Side-chain choices in a minibinder against a Fido domain protein

A lone tryptophan, set among helices rich in leucine and valine, marks this binding site on a Fido domain-containing protein from Actinomycetota.

Target sequence: MTDPVEFLDLDDLIALAARLLGDPPPVRDVGLLAAAVARPQTTVGEHDAYPTTWQKAAALLQSVVNNHALIDGNKRLGWLATAVFLEINGRSVANASNEDVYRLVMTVASGPTDLAVIADALEAFAAGDGA

Starting minibinder, 63 residues: SKNYIILEMTKKEQKEYILKQLSVLPDLVAALSPEQLEAVVEALTDVFNEIIGRAKRKREAAQ

Structure prediction before any mutation:
Amino acid sequence: MTDPVEFLDLDDLIALAARLLGDPPPVRDVGLLAAAVARPQTTVGEHDAYPTTWQKAAALLQSVVNNHALIDGNKRLGWLATAVFLEINGRSVANASNEDVYRLVMTVASGPTDLAVIADALEAFAAGDGA
Amino acid sequence: SKNYIILEMTKKEQKEYILKQLSVLPDLVAALSPEQLEAVVEALTDVFNEIIGRAKRKREAAQ
Repeated sequence: MTDPVEFLDLDDLIALAARLLGDPPPVRDVGLLAAAVARPQTTVGEHDAYPTTWQKAAALLQSVVNNHALIDGNKRLGWLATAVFLEINGRSVANASNEDVYRLVMTVASGPTDLAVIADALEAFAAGDGA
Repeated sequence: SKNYIILEMTKKEQKEYILKQLSVLPDLVAALSPEQLEAVVEALTDVFNEIIGRAKRKREAAQ
């Protein structure tokens, strides 16, 4: 049994969105937000669909950005939630350059992006000596 | 490991972390006055602190 991953839940995303975007947060479809936050824990049969913490983070970023659960602020919430998820799992991306993060988020927002590409980018951000 | 420093962060360090993560999306920062940005950072830091606290309690309970 490997180390358990700590997950964000819907209440976490709602709380982050409320402070980031206004209270009440501009949620268009709470079911889509719930789906986005649950996606990292998706299983296929008895196996994680996203086995690594990096792949889980990529799934979270992609789903919050692209499910369009909010009227506005999906990119902002998506990055913040992903950064927090990684931090509480010991995989800090705090030292990634603003330009690289912005480029990744805009790439994810602009159309279908291979999840592996997102996961590799996040891992590279952390490898830049984020401690 | 040193990559887990965030669970030991002071409130000041948590605020700096939150500000950094907001700064990567410059449209948000550009839209807010300095006073508005400080208020957003403070409010987000409170949520971040709650999430950290939950994560710490879960790890302690699992030991």

Every structure and binding outcome here is computed, not measured. Each mutant is compared with the current lead, initially the starting design. Residues belong to the binder unless assigned to the target.

Mutant 1. Does L28F damage binding to the target? Prediction: It doesn't; modelled binding improves. In helix 2, L28 rests against target R76, whereas phenylalanine reaches target L20 as well. Fuller engagement of this patch probably helps, although contacts also shift elsewhere. L28F is carried forward.

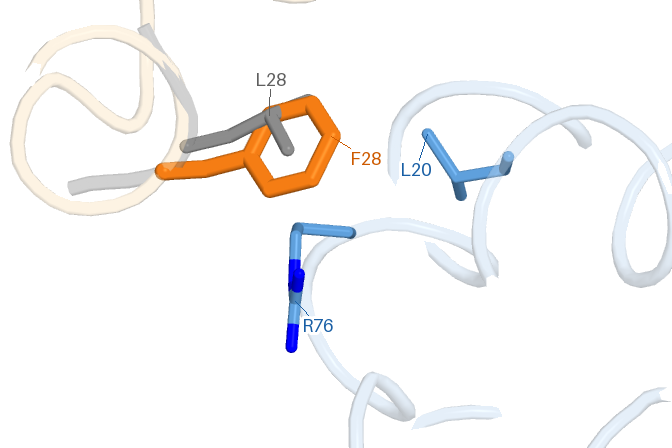
L28F beside target L20 and R76, with the old side chain gray, the new one orange and target residues blue. Each close-up shows one of several predicted models, with close polar atoms joined by dashes; the description keeps to bonds found in a majority of the models.

Mutant 2. Could N3E+V24F give the binder a tighter hold? Prediction: No, the expected hold stays similar. In helix 1, F24 adds target Y102 and V105 to valine's contacts with target W79, N98 and V101. However, loop residue 3 loses its backbone hydrogen bond to target G90, and P26 leaves target Y102. Gains and losses may cancel.

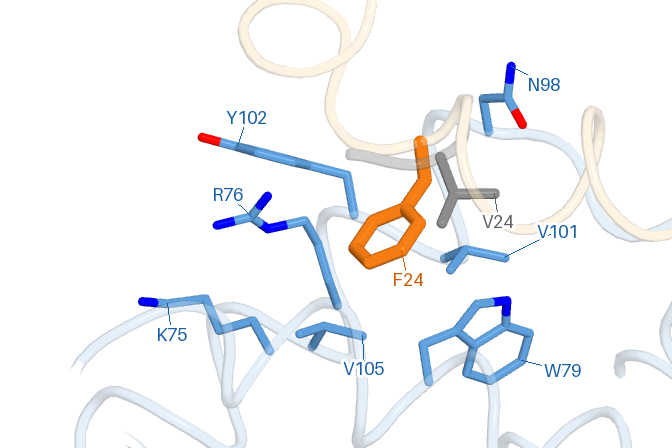
V24F among target W79, N98, V101, Y102 and V105.

Mutant 3. If only Y4I distinguishes a binder from the current lead, how does its affinity compare? Prediction: Computed affinity is roughly unchanged. The loop tyrosine hydrogen-bonds to target D3 and lies against target N89 and G90. Isoleucine makes no lasting contact, suggesting that these interactions are dispensable.

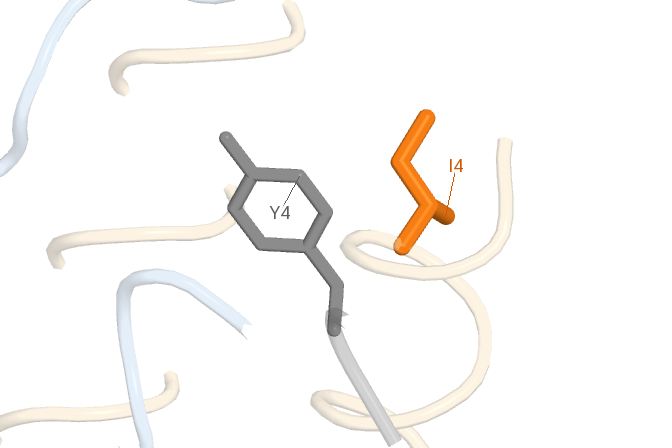
Y4I, with the old binder laid onto the new pose.

Mutant 4. Does I6F retain less affinity than the current lead? Prediction: No, it is expected to hold far more. Both loop side chains lie against target E87, but F6 also hydrogen-bonds to it through the binder's backbone. I5 gains contact with target S92, while Y4 loses its earlier partners. The ring may seat the loop more favorably. I6F is carried forward.

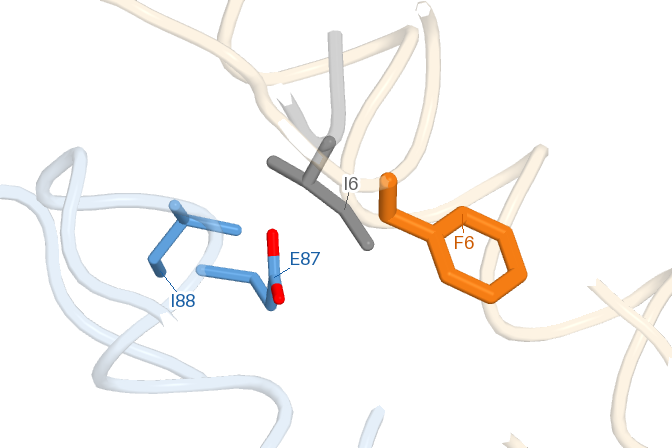
I6F beside target E87 and I88.

Mutant 5. Is binding harmed by K2V+L25F? Prediction: It isn't; modelled binding improves. In the loop after helix 1, F25 keeps leucine's contacts with target K75, R76 and Y102 and adds target W79 and V105, plausibly filling a hydrophobic hollow. Near the N-terminus, V2 keeps target D3 and N89 but leaves target G90. Neither mutation is tested alone, so credit cannot be divided. Both join the current lead.

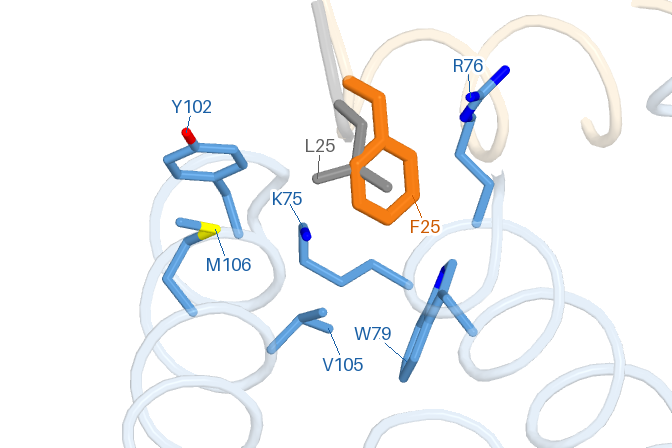
L25F among target K75, R76, W79, Y102 and V105.

Mutant 6. Could S23N+F28Y tighten the binder's grip? Prediction: No, the modelled grip stays similar. Residue 23 in helix 1 only grazes target N98 in either form. Y28 preserves the ring's packing against target L20 and R76 and adds a hydrogen bond to that leucine's backbone, without evident benefit.

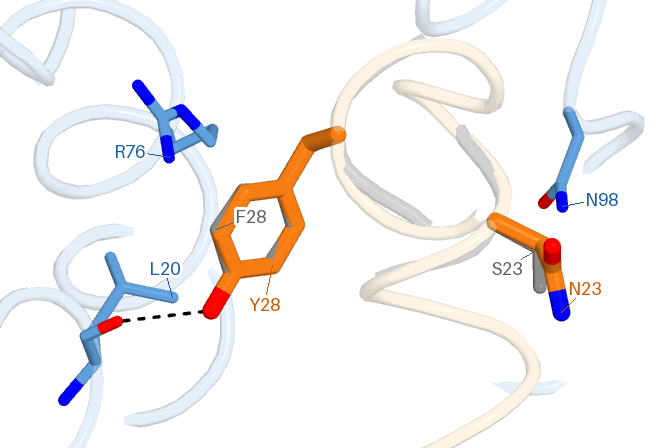
S23N+F28Y with target L20, R76 and N98.

Mutant 7. Imagine the current lead with R59D alone: how does affinity compare? Prediction: Expected affinity is comparable. In helix 3, R59 hydrogen-bonds to target N89 and the backbone of target P4. Aspartate gives up these bonds and brings a like charge near target D3, so this end of the helix apparently contributes little.

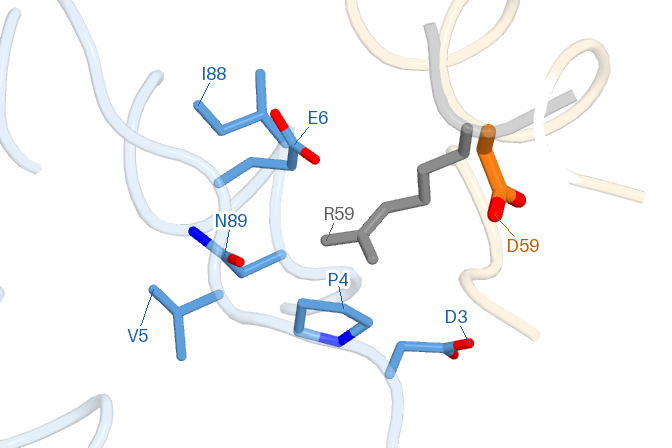
R59D near target D3, P4, E6 and N89.

Mutant 8. Does the E50K mutant keep less affinity than the current lead? Prediction: No, computed affinity stays about the same. E50 in helix 3 merely brushes target R19, and lysine finds no steady partner. The position is probably too peripheral for charge reversal to matter.

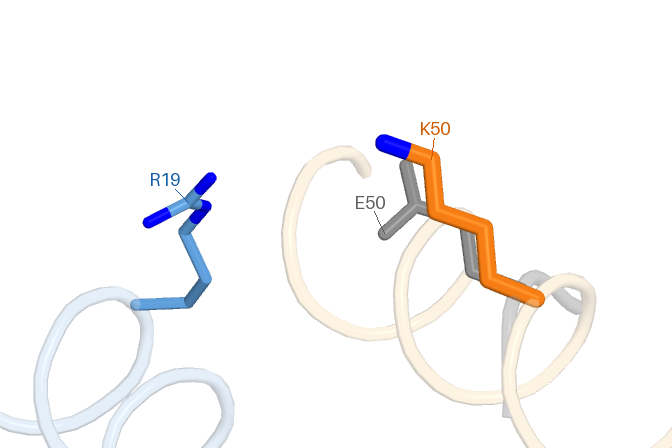
E50K near target R19.

Mutant 9. Does L44V impair binding? Prediction: It doesn't; modelled binding is stable. L44 in helix 3 meets target R19, L20 and L80. The shorter valine no longer reaches target L80, but binder L22 now packs there, possibly compensating.

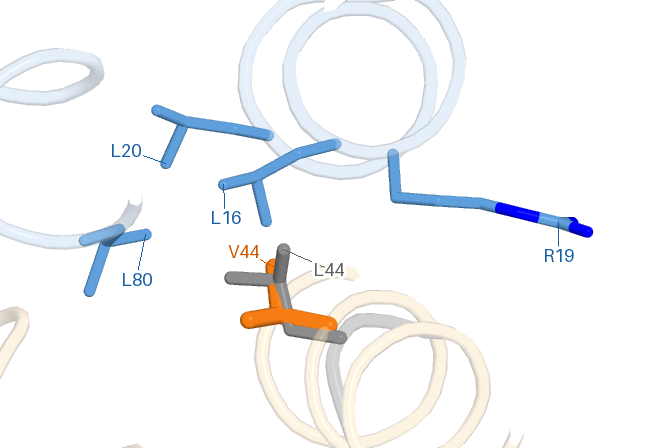
L44V with target L16, R19, L20 and L80.

Mutant 10. Might V2I+D46E secure a firmer hold? Prediction: No, the expected hold is much the same. I2 keeps valine's contacts with target D3 and N89, and its backbone gains a hydrogen bond to the former. Residue 46 in helix 3 has no lasting partner either way. Both mutations conserve side-chain chemistry.

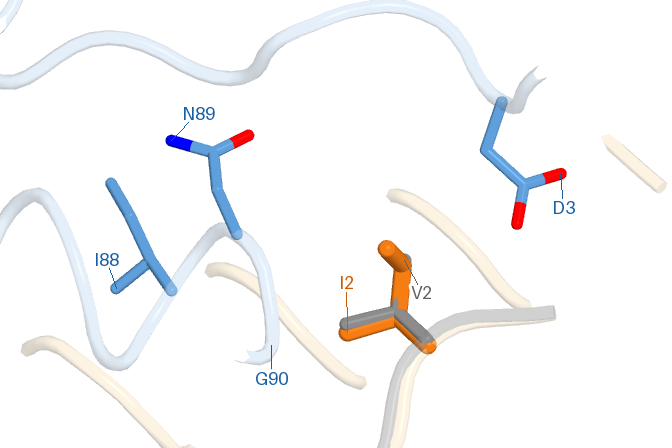
V2I beside target D3, I88, N89 and G90.

Mutant 11. Suppose F28W is the only change: what happens to affinity? Prediction: Computed affinity is roughly unchanged. Tryptophan covers target L20 and R76 just as phenylalanine does. The larger ring finds no new partner, which may be why its extra area adds nothing.

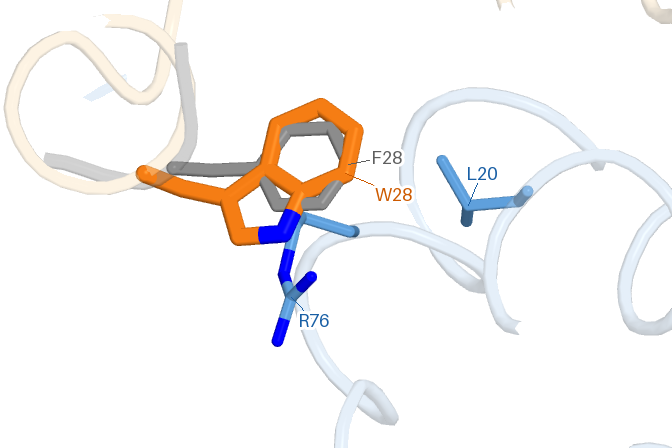
F28W against target L20 and R76.

Mutant 12. Does S33T+V47L leave less affinity than the current lead has? Prediction: No, about the same is expected. Loop residue 33 stays off the interface. In helix 3, L47 extends valine's contact with target A15 to target L16 and R19. Meanwhile I51 leaves target L16 and L44 leaves target L20, so packing seems merely redistributed.

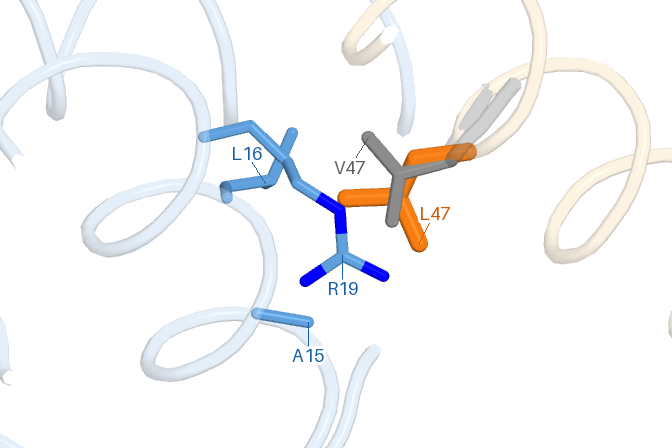
V47L beside target A15, L16 and R19.

Mutant 13. Does L22F+I52Q damage binding? Prediction: It does; modelled binding suffers greatly. In helix 1, F22 presses against target L20 and L80, which leucine only skims. In helix 3, I52 nestles against target V84, E87 and I88, whereas glutamine makes no steady contact. V2 and I5 also lose contacts. A polar amide probably suits this largely nonpolar patch poorly, but F22 may share the blame. The pair is dropped.

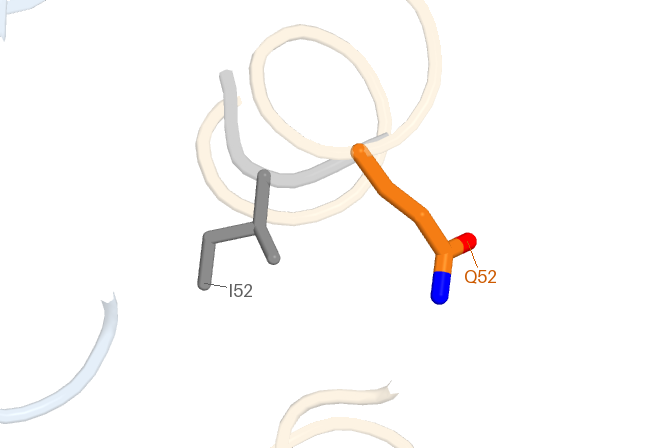
I52Q, with the old binder laid onto the new pose.

Mutant 14. Could N3E+I5P strengthen the hold on the target? Prediction: No, the computed hold stays similar. Residue 3 remains at the fringe of target E87 and G90, and proline touches target S92 as isoleucine does. The loop appears to accommodate proline's restricted backbone.

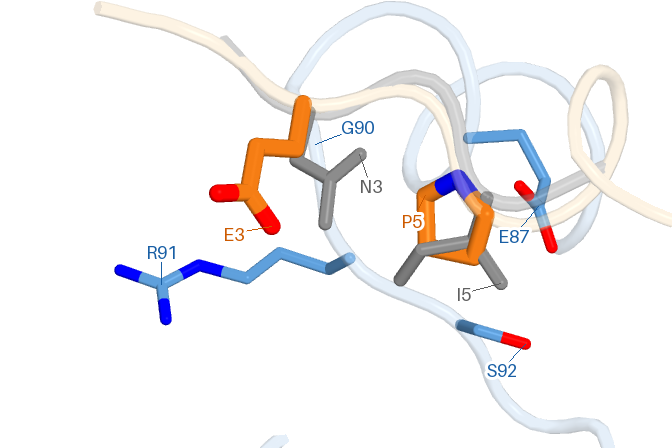
N3E+I5P near target E87, G90, R91 and S92.

Mutant 15. Picture the current lead with just S23D+V24F: how does affinity compare? Prediction: Expected affinity is lower. D23, like serine, scarcely meets target N98. F24 keeps target N98 and V101 but trades target Y102 for target W79. K20 loses its hydrogen bonds to target N98, and F25 leaves target Y102. Because V24F is tolerated beside L25 in mutant 2, adjacent rings may crowd each other here, or D23 may draw K20 away. Neither mutation is kept.

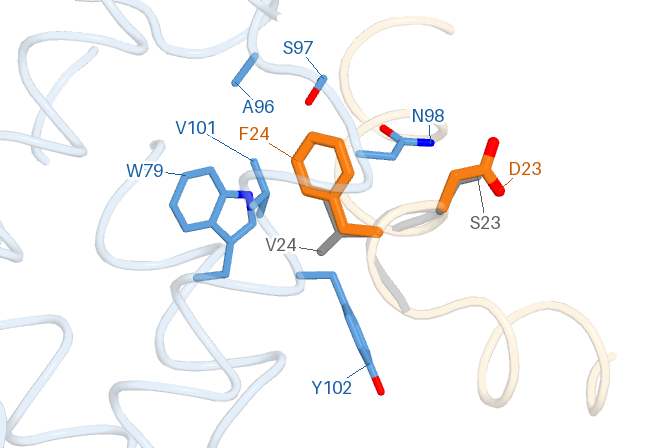
S23D+V24F among target W79, N98, V101 and Y102.

Mutant 16. Does F28D+R59I retain less affinity than the current lead? Prediction: No, modelled affinity is about equal. D28 gives up target L20 but forms a salt bridge with target R76, perhaps substituting charge pairing for ring packing. I59 exchanges arginine's hydrogen bonds for contact with target E6.

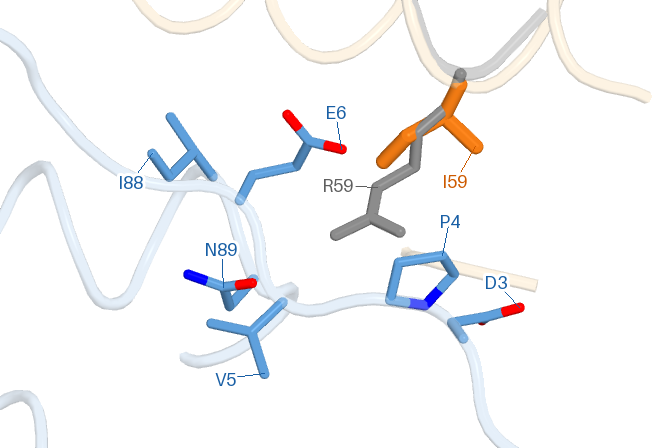
R59I near target P4, E6 and N89.

Mutant 17. Is I52F detrimental to binding? Prediction: It is; computed binding suffers. Phenylalanine touches target V84, E87 and I88, as isoleucine does. However, F6 loses its packing and hydrogen bond with target E87, and I5 leaves target S92. The bulkier ring may displace that loop. I52 stays.

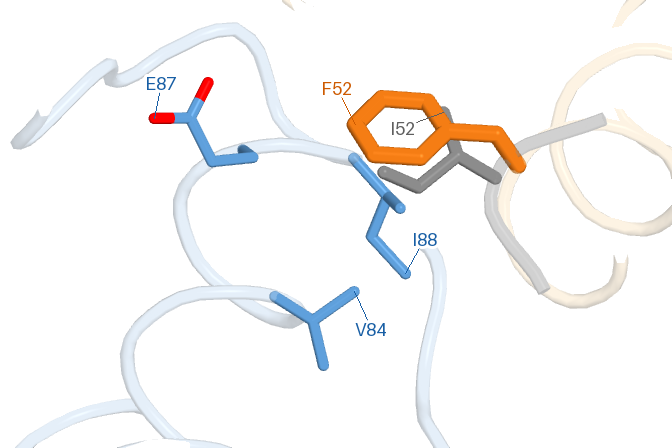
I52F against target V84, E87 and I88.

Mutant 18. Could L44E give a tighter hold? Prediction: No, the expected hold stays similar. Glutamate keeps leucine's contacts with target R19 and L80, adds target L16, and replaces packing against target L20 with a hydrogen bond to its backbone. Its methylene groups may stand in for leucine, with the nearby arginine easing the charge.

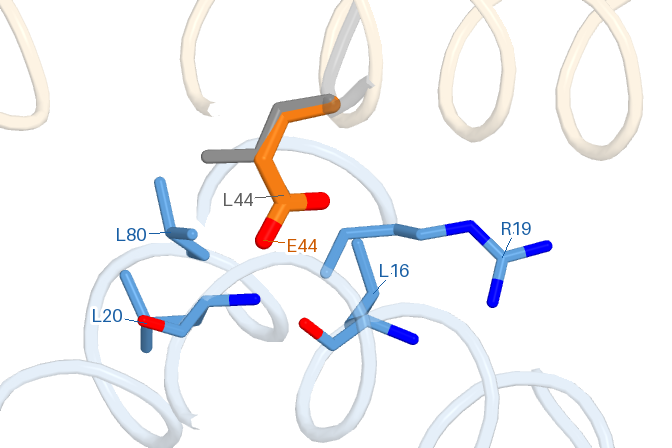
L44E with target L16, R19, L20 and L80.

The best design overall is mutant 5, which carries K2V+I6F+L25F+L28F. Its predicted binding is far better than that of the start, and its interface is modelled with confidence.

Final sequence: SVNYIFLEMTKKEQKEYILKQLSVFPDFVAALSPEQLEAVVEALTDVFNEIIGRAKRKREAAQ

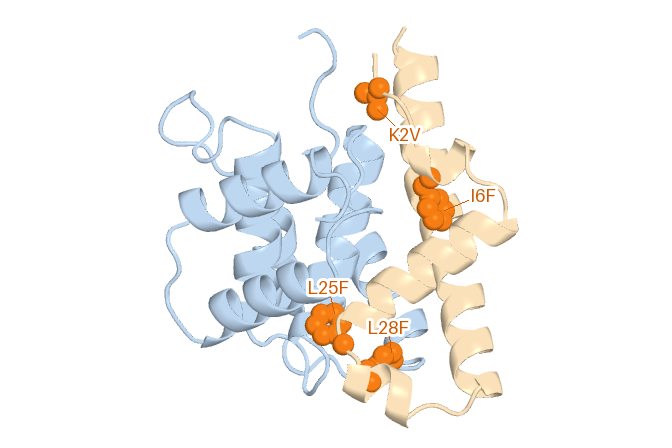
The final complex, with the target pale blue, the binder pale orange and side chains that differ from the start as orange spheres.

For this target, the predictions favor phenylalanine at binder position 6, against target E87, and a ring at 28, across target L20 and R76, although aspartate is tolerated there alongside R59I. They also favor F25 beside target W79 and V105, with the caveat that its gain is seen only together with V2. Position 52 appears to suit a compact hydrophobic side chain such as isoleucine, against target V84 and I88.

The modelled interface also uses residues left unvaried: K20 and Q21 hydrogen-bond to target N98 and W79 respectively, F48 and I51 cover target L16 and V84, and R54 and K58 form salt bridges with target D12 and E6. Positions 44, 47, 50 and 59 accept the replacements tried. The predictions argue against phenylalanine at 52, against L22F+I52Q, and against S23D+V24F next to F25, each of which costs contacts beyond the mutated positions.